Reading a nanobody interface on a NIPSNAP family protein

The starting design is a nanobody of 116 residues that sits across helical and strand surfaces of its target, a NIPSNAP family protein from the Terrabacteria group. The structures and outcomes described here are computed predictions that no experiment has checked.

Target sequence: MLYELRVYEILPGRMPAMLARLERASEVFRQHGFDIAGVWTEVVDGNPRLIYINVYESLEAQQRQWEAFAQDPAWAAIEADSEEDGPIVAGVTSTFMDPAYFSPLK

Starting nanobody: QVQLVESGGGLVQPGGRLRLSCAASGFTRGFSIMQWYRQSPGTERELVAAILASGRVLDYGDSVKGRFTISRDNAKTTVYLEMNSLKPEDTATYYCSAFHGFKYYWGRGTQVTVSS

Here is the predicted structure of the unmutated complex.
Amino acid sequence: MLYELRVYEILPGRMPAMLARLERASEVFRQHGFDIAGVWTEVVDGNPRLIYINVYESLEAQQRQWEAFAQDPAWAAIEADSEEDGPIVAGVTSTFMDPAYFSPLK
Amino acid sequence: QVQLVESGGGLVQPGGRLRLSCAASGFTRGFSIMQWYRQSPGTERELVAAILASGRVLDYGDSVKGRFTISRDNAKTTVYLEMNSLKPEDTATYYCSAFHGFKYYWGRGTQVTVSS
């Protein structure tokens, strides 16, 4: 299993648009086999952030899923619609993590 | 801007060895996954090796297991490929790749030619 922490830096005032985008995109993610362990929001130093964890069966699956998702016209439409009033995301980071030996996800 | 620059390719005889390097820039925290792919004309790209920032090797291609070793230096944001016991079948353009955000980034490649 491969585990990915994703952290999205959200532009001021744009968290409602981000949540709406992800709600719509969740179906597209599921169709491409993404396994999302949870989605959270937080605020760090006044800056909104959105966080989720992806679980992949393998590196090959992770690569295939992202390539297919990136080319899906359903995602392109969701992205364009959600940014009609401007950009949402200032930045994104992706960190792949090793589970601790006692982790319930291994 | 994200940039991946491969080096260390060249012409080598069968049974020889080479060390490839890939220097990454444009990220404040470096890449969590770094990997090597290769491609010969008329073929699809194939995975050679992949490594996490922790140093955990995720995979080696079946054709290179036991002969190639991937490693990385996080302080230099550089990934390496040590290639031993090179065969003519290893002749290809070798590409460095890293995942960031929602896509993989690719370097321009470095040529490795194994022939007499």
């Amino acid at each position: 299993m491969l585990y990915e922490l994703r952290v999205y830096e959200i532009l001021p005032g744009r968290m409602p648009a981000m949540l709406a985008r992800l709600e719509r995109a969740s179906e597209v993610f599921r169709q491409h086999g993404f396994d999302i362990a949870g989605v959270w929001t937080e605020v760090v130093d006044g800056n909104p952030r959105l966080i989720y964890i992806n679980v992949y069966e393998s590196l090959e699956a992770q690569q295939r899923q992202w390539e297919a998702f990136a080319q899906d016209p359903a995602w392109a439409a969701i992205e364009a619609d959600s940014e009609e009033d401007g950009p949402i995301v200032a930045g994104v980071t992706s960190t792949f993590m090793d589970p601790a030996y006692f982790s319930p996800l291994k | 801007q994200v940039q991946l620059v491969e080096s260390g390719g060249g012409l080598v005889q069968p049974g020889g060895r080479l060390r490839l390097s890939c220097a990454a820039s444009g990220f404040t925290r470096g890449f969590s996954i770094m990997q090597w792919y290769r491609q010969s004309p008329g073929t699809e790209r194939e995975l050679v090796a992949a490594i996490l920032a922790s140093g955990r090797v995720l995979d080696y291609g079946d054709s290179v297991k036991g002969r190639f070793t991937i490693s990385r230096d996080n302080a230099k944001t550089t990934v390496y490929l040590e290639m031993n016991s090179l065969k003519p079948e290893d002749t290809a353009t070798y590409y460095c790749s890293a995942f960031h955000g929602f896509k993989y980034y690719w370097g321009r490649g470095t040529q490795v030619t194994v022939s007499s």

Numbering is sequential along each chain rather than by an antibody scheme, and residues belong to the binder unless marked as the target's.

In CDR1, S32 lies against target T95 and F96, hydrogen bonding to the latter's backbone, while I33 touches target L59 and F96. In CDR2, L52 rests on target L2 and F96, and L58 on target L2 and L59. S54 hydrogen bonds to target D98, with which R56 forms a salt bridge.

In CDR3, F99 meets target W66, S94 and F96, the G101 backbone hydrogen bonds to target R6, and F102 leans on target W66. Y104 lies along target Q62 and Q63, hydrogen bonding to the former, and framework Y37 hydrogen bonds to the latter. Each round mutates the parent sequence, meaning the best design so far.

Round 1. Would the F102->T variant be predicted to bind less well than the parent sequence?

Result: No, about as well. Threonine touches target W66 just as phenylalanine does, so this CDR3 contact does not seem to need a ring. The parent stays.

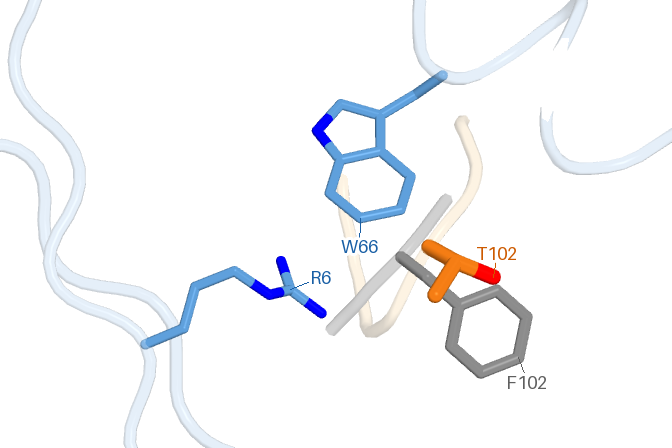
F102->T beside target R6 and W66, with the old side chain gray, the new one orange and target residues blue. In every panel, a dashed line is a polar contact in that particular model; the description keeps to bonds found in a majority of the models.

Round 2. Can you tell whether L58->W, F99->V and F102->Y damage the modelled interface?

Result: Yes, binding likely suffers badly, and the variant has no reliable placement on the target. Tryptophan may crowd target L2 and L59, while valine may fall short of target W66 and F96. Tyrosine only adds a hydroxyl to the ring at 102, but no mutation is tested alone here. All are dropped.

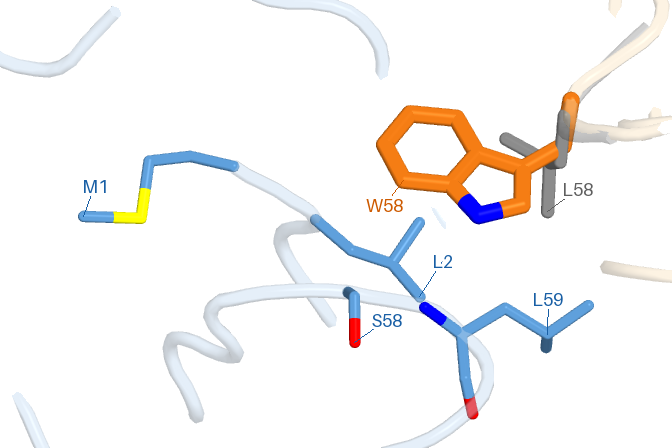
L58->W near target L2 and L59, overlaid on the parent's pose.

Round 3. Suppose someone swaps in H100->N. Is that an upgrade for predicted binding?

Result: Yes, an upgrade, and the variant becomes the parent sequence. The histidine only grazes target V92 and the asparagine makes no lasting contact, so the benefit is probably indirect. S32 now touches and hydrogen bonds to target S94, and Q35 hydrogen bonds to target Q63. Meanwhile F99 leaves target S94 and F102 leaves target W66, suggesting that the loops settle differently.

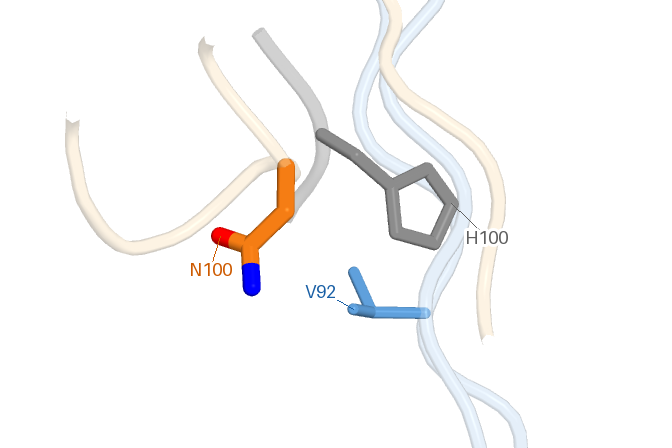
H100->N beside target V92.

Round 4. True or false: compared with the parent sequence, F99->L changes predicted binding very little.

Result: False; it deteriorates sharply, with no dependable pose. F99 lies against two aromatic residues, target W66 and F96. Leucine is also hydrophobic, but it is smaller and lacks a flat ring, so shape probably matters as well as greasiness. F99 stays.

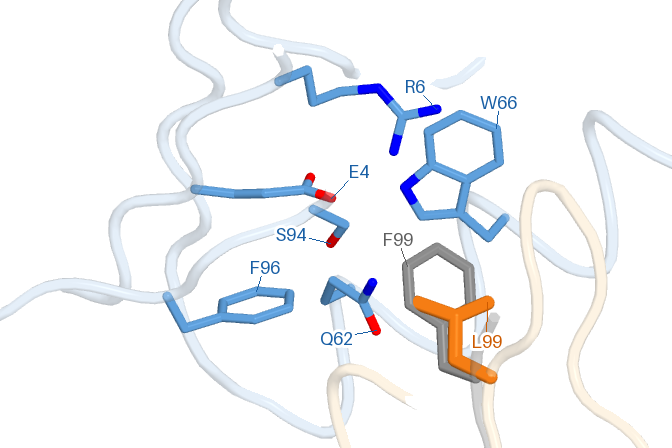
F99->L near target W66, S94 and F96, overlaid on the parent's pose.

Round 5. Would a variant with S32->D, I33->L and F102->T be expected to bind less well than the parent?

Result: No, about as well. Aspartate gives up serine's hydrogen bond and only brushes target S94, while leucine keeps isoleucine's contacts with target L59 and F96. Position 102 trades contact with target V92 for a backbone hydrogen bond to target W66.

Elsewhere, R29 bonds to the backbone of target V92 and L47 engages target E60, but Q35 and Y37 lose their hydrogen bonds to target Q63. Gains and losses seem to cancel, and the parent stands.

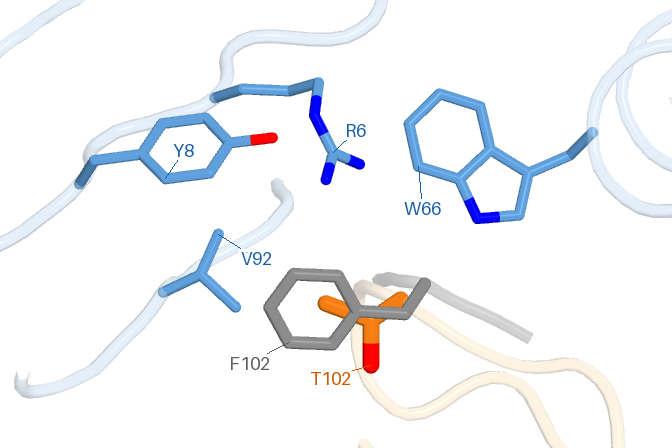
F102->T near target R6, W66 and V92.

Round 6. Do R29->E, L52->S and F99->L harm the predicted interface?

Result: Yes, binding likely suffers severely, and no convincing pose emerges. R29 only skims target V92, whereas L52 covers target F96 with a hydrophobic side chain that serine cannot match. F99->L is enough to do this much harm alone, so we learn little about the other two. None is kept.

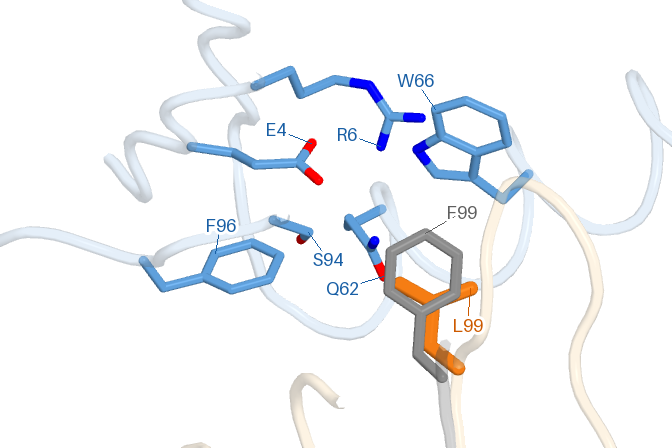
F99->L near target W66 and F96, superposed on the parent's pose.

Round 7. Suppose we make Y104->F. Does predicted binding get an upgrade?

Result: No, a downgrade. Removing the hydroxyl removes the hydrogen bond to target Q62. The ring still lies on target Q62 and Q63 but no longer reaches target W66 and E67, and a new contact between R56 and target D98 does not compensate. The hydroxyl probably holds the ring in place along the helix. Y104 stays.

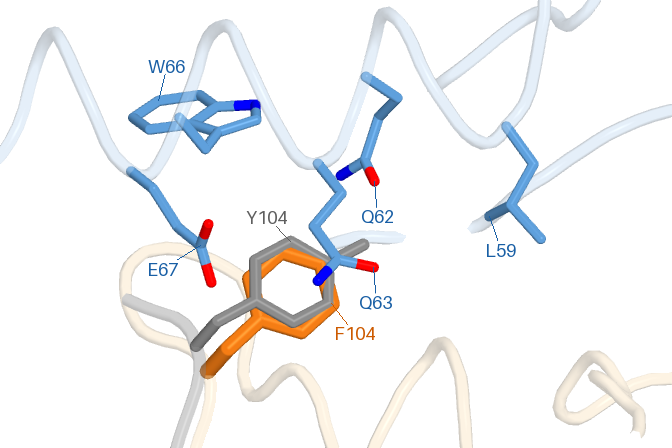
Y104->F beside target Q62, Q63, W66 and E67.

Round 8. True or false: I33->L, L52->A and F102->T together leave predicted binding nearly unchanged.

Result: True. Leucine preserves the contacts at 33, and the T102 backbone bonds to target W66. A52 and S32 lose touch with target F96, but L58 now meets it and R56 bonds to its backbone, so neighbors may cover for the shortened side chain. L47 reaches target E60, while Q35 and Y37 lose their bonds to target Q63. The parent is retained.

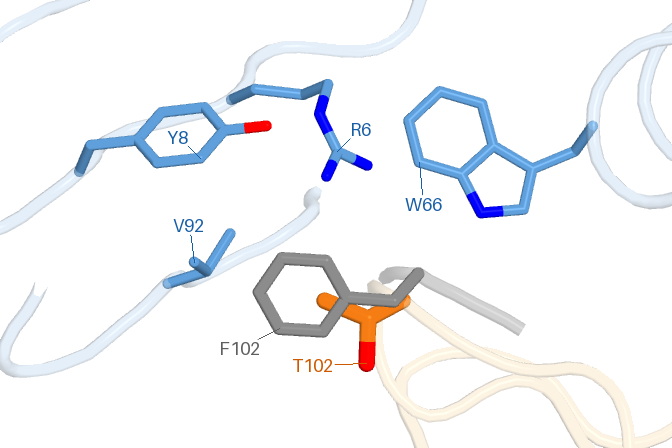
F102->T alongside target R6, W66 and V92.

Round 9. Would I33->R, L58->A and Y104->L be predicted to weaken binding?

Result: Yes, greatly, and the variant finds no trustworthy position. Arginine brings charge to the hydrophobic patch at target L59 and F96, alanine offers less surface to target L2 and L59, and leucine lacks tyrosine's hydroxyl for target Q62. Any of these could contribute, and all are discarded.

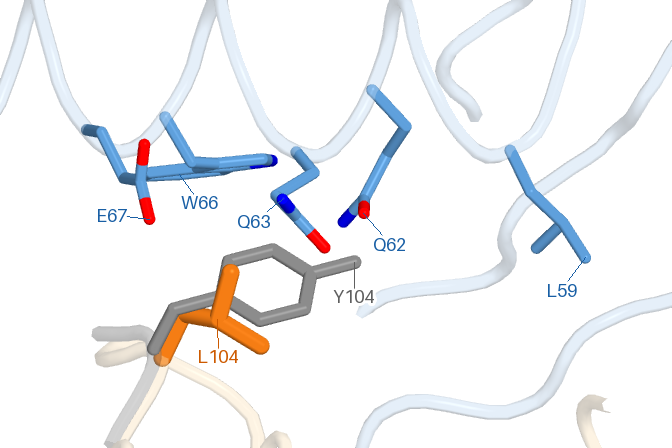
Y104->L near target Q62, Q63, W66 and E67.

Round 10. Can you tell whether F102->T alone damages the modelled interface now that the parent carries N100?

Result: No damage; binding likely holds. Phenylalanine rests on target V92, while threonine makes only glancing contact with target R6, W66 and V92. Bulk at 102 again appears dispensable, though the parent is unchanged.

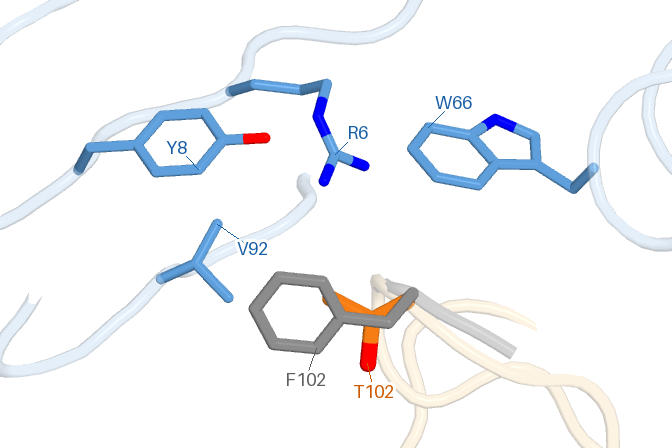
F102->T next to target R6, W66 and V92.

Round 11. Suppose someone introduces L52->Y, L58->W and F99->I. Would you expect an upgrade in binding?

Result: No, a steep predicted downgrade, with no settled pose. Larger rings replace the leucines facing target F96, L2 and L59, and might overcrowd that surface. Isoleucine also removes the ring at 99, which the leucine result suggests could be enough. The parent stays.

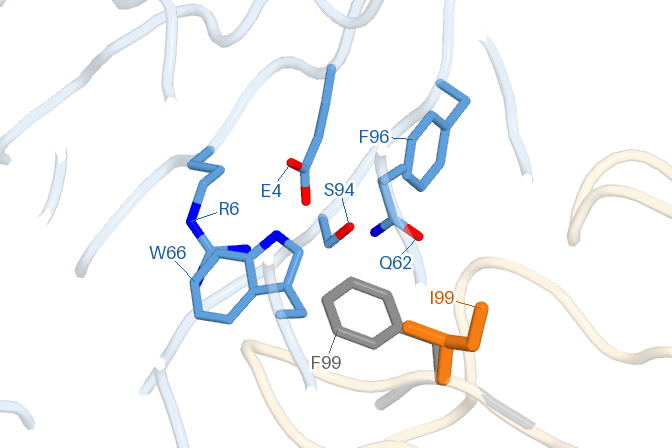
F99->I near target W66 and F96, overlaid on the parent's pose.

Round 12. True or false: I33->Y, F99->W and Y104->Q make little difference to predicted binding.

Result: False; it deteriorates greatly, although the variant still docks. Y33 keeps the contacts with target L59 and F96 and adds a hydrogen bond to target Q62, while S32 gains one to the backbone of target S94.

However, W99 touches target Q62 and W66 instead of spanning target W66 and F96. Q104 retains only target Q63, and framework W106 loses its hydrogen bond to target E67. The new polar bonds apparently cannot repay these losses, and the set is dropped.

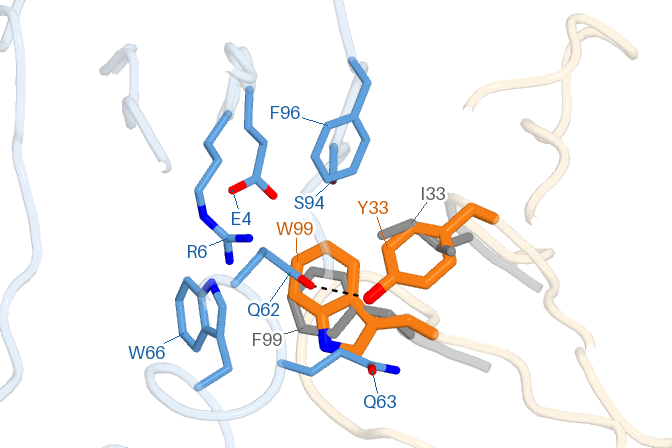
F99->W and I33->Y near target Q62, W66 and F96.

Round 13. Would a variant with S32->R, Q35->K and L52->F be expected to bind less well than the parent?

Result: Yes, far less well, with no credible pose. Long, charged side chains replace the neutral partners of target S94 and Q63, and a ring replaces the leucine on target F96. Crowding or buried charge could be responsible, but the effects cannot be separated. None carries forward.

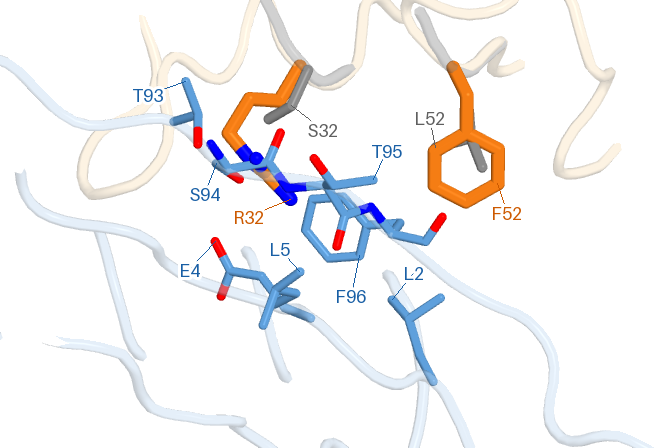
S32->R and L52->F near target S94, T95 and F96, overlaid on the parent's pose.

Round 14. Do I33->L, F99->K and Y104->T damage the predicted interface?

Result: Yes, binding likely suffers heavily, and the placement becomes uncertain. L33 is tolerated in other combinations, so suspicion falls on the charged lysine facing target W66 and F96, and on a threonine probably too short to span target Q62 to E67. The parent stands.

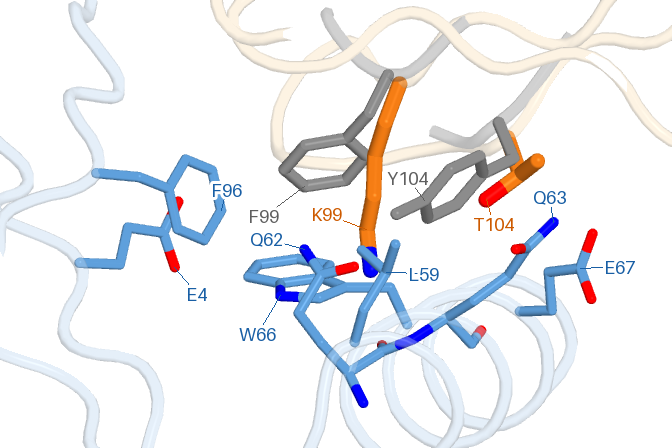
F99->K and Y104->T near target Q62, W66 and F96, overlaid on the parent's pose.

Round 15. Suppose the only swap is F99->N. Is that a predicted upgrade?

Result: No, a major downgrade that leaves no reliable pose. A small polar amide is probably a poor substitute for a ring against target W66 and F96. As with leucine, this one replacement is enough, and F99 remains.

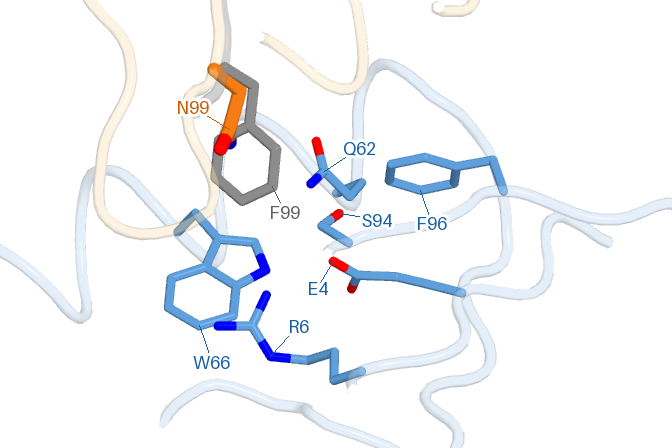
F99->N near target W66, S94 and F96, overlaid on the parent's pose.

Round 16. True or false: R29->M, L52->F and Y104->F barely change predicted binding.

Result: False; it deteriorates drastically, and the pose is unresolved. Losing the hydroxyl that bonds to target Q62 hurts less on its own. The extra cost may come from a ring at 52 crowding target F96, or from replacing R29, although it hardly touches target V92. All are dropped.

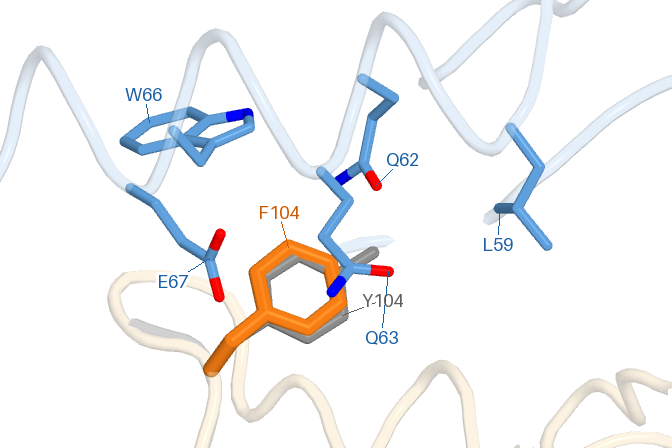
Y104->F next to target Q62, Q63, W66 and E67.

Round 17. Would A50->M, L58->V and S97->E be predicted to make binding weaker?

Result: Yes, much weaker, with no dependable placement. A50 and S97 only graze target L59 and Q63 respectively, but there may be no room for longer side chains. Valine also shortens the reach toward target L2 and L59. The cause is not isolated, and the parent stays.

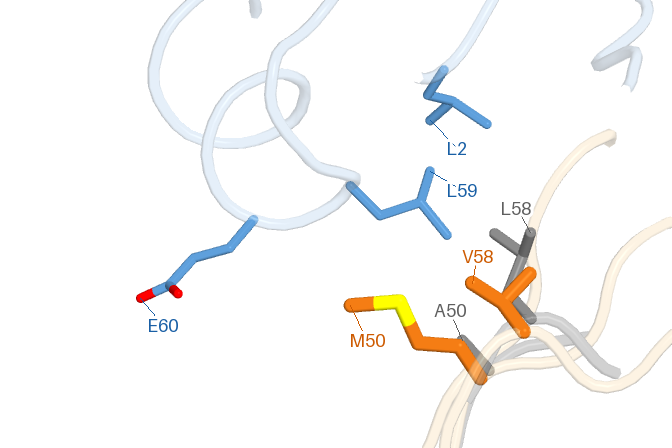
L58->V and A50->M near target L2, L59 and E60.

Round 18. Can you tell whether S32->D, N100->K and F102->T damage the modelled interface?

Result: No, they likely benefit binding, and the variant becomes the parent sequence. D32 leaves target F96 to lie against target T93 and S94, bonding to the latter's backbone. Where N100 has no lasting contact, K100 hydrogen bonds to the backbone of target V92, and position 102 shifts from target V92 to W66.

R56 also gains a bond to the backbone of target F96, and L58 meets that residue. Lysine's long reach may help secure the strand, but the credit belongs to the combination.

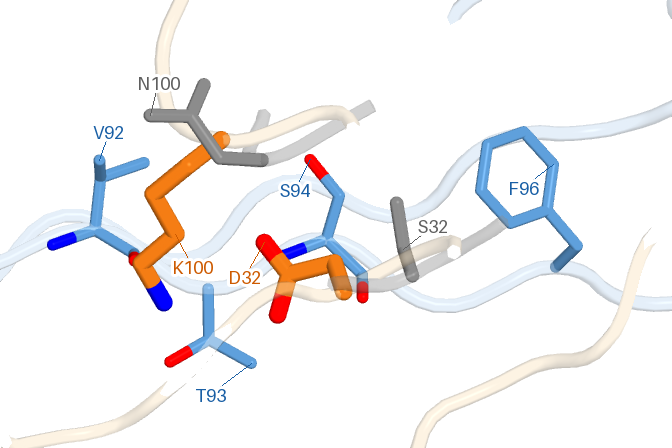
S32->D and N100->K beside target V92, T93, S94 and F96.

Round 19. Suppose someone adds G30->I, I33->L and L52->A. Is that an upgrade for predicted binding?

Result: Yes, an upgrade, and these mutations are kept. Position 30 makes no lasting target contact before or after, L33 takes over isoleucine's contact with target F96, and A52 gives up leucine's. F99 regains target F96, L47 meets target L59 and W106 meets target Q63, while Q35 and Y37 lose their bonds to target Q63. The interface may be seating more snugly, but the mutated residues' own contacts do not explain the gain.

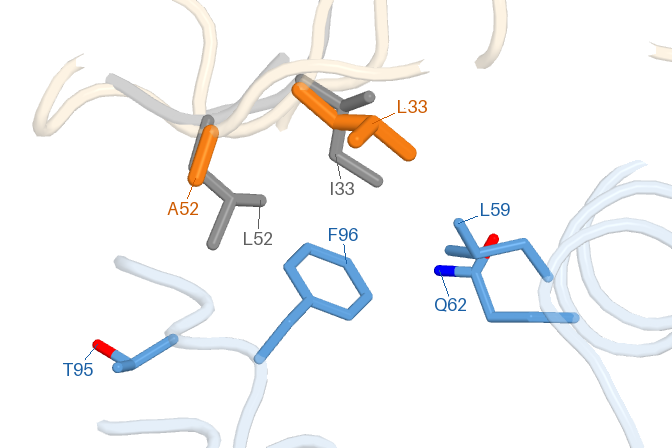
I33->L and L52->A near target L59, T95 and F96.

This last variant is the best overall, with a confidently modelled interface and far better predicted binding than the start. It carries G30->I, S32->D, I33->L, L52->A, H100->K and F102->T.

Final nanobody: QVQLVESGGGLVQPGGRLRLSCAASGFTRIFDLMQWYRQSPGTERELVAAIAASGRVLDYGDSVKGRFTISRDNAKTTVYLEMNSLKPEDTATYYCSAFKGTKYYWGRGTQVTVSS

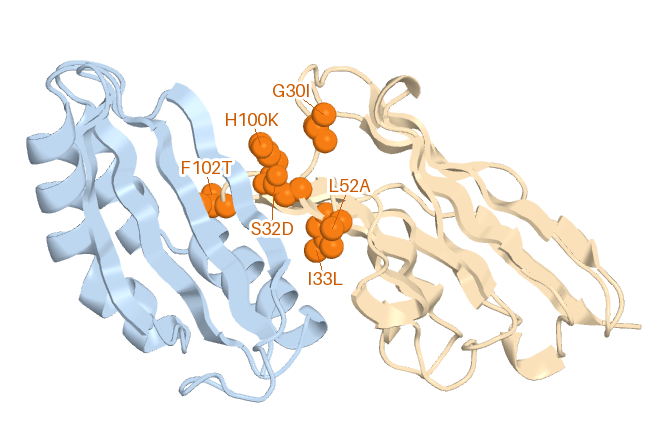
The final complex, with the target pale blue, the binder pale orange and side chains that differ from the start as orange spheres.

For this target, the predictions favor phenylalanine at 99, spanning target W66 and F96, and tyrosine at 104, lying along the helix with its hydroxyl bonded to target Q62. Medium-sized aliphatic residues at 33, 47 and 58 cover the patch around target L59 and F96, and W106 meets target Q63 and E67.

Around that core, the favored design has polar partners for the strand backbone: D32 for target S94, K100 for target V92 and R56 for target F96. R56 also pairs with target D98, and the G101 backbone bonds to target R6. Small residues suffice at 102 and, in the combinations tried, at 52.

The predictions argue most directly against replacing F99 or removing the hydroxyl of Y104. Rings at 52, other side chains at 58, longer ones at 50 or 97, and positive charges at 32, 33 or 35 also look risky, though they appear only alongside other mutations.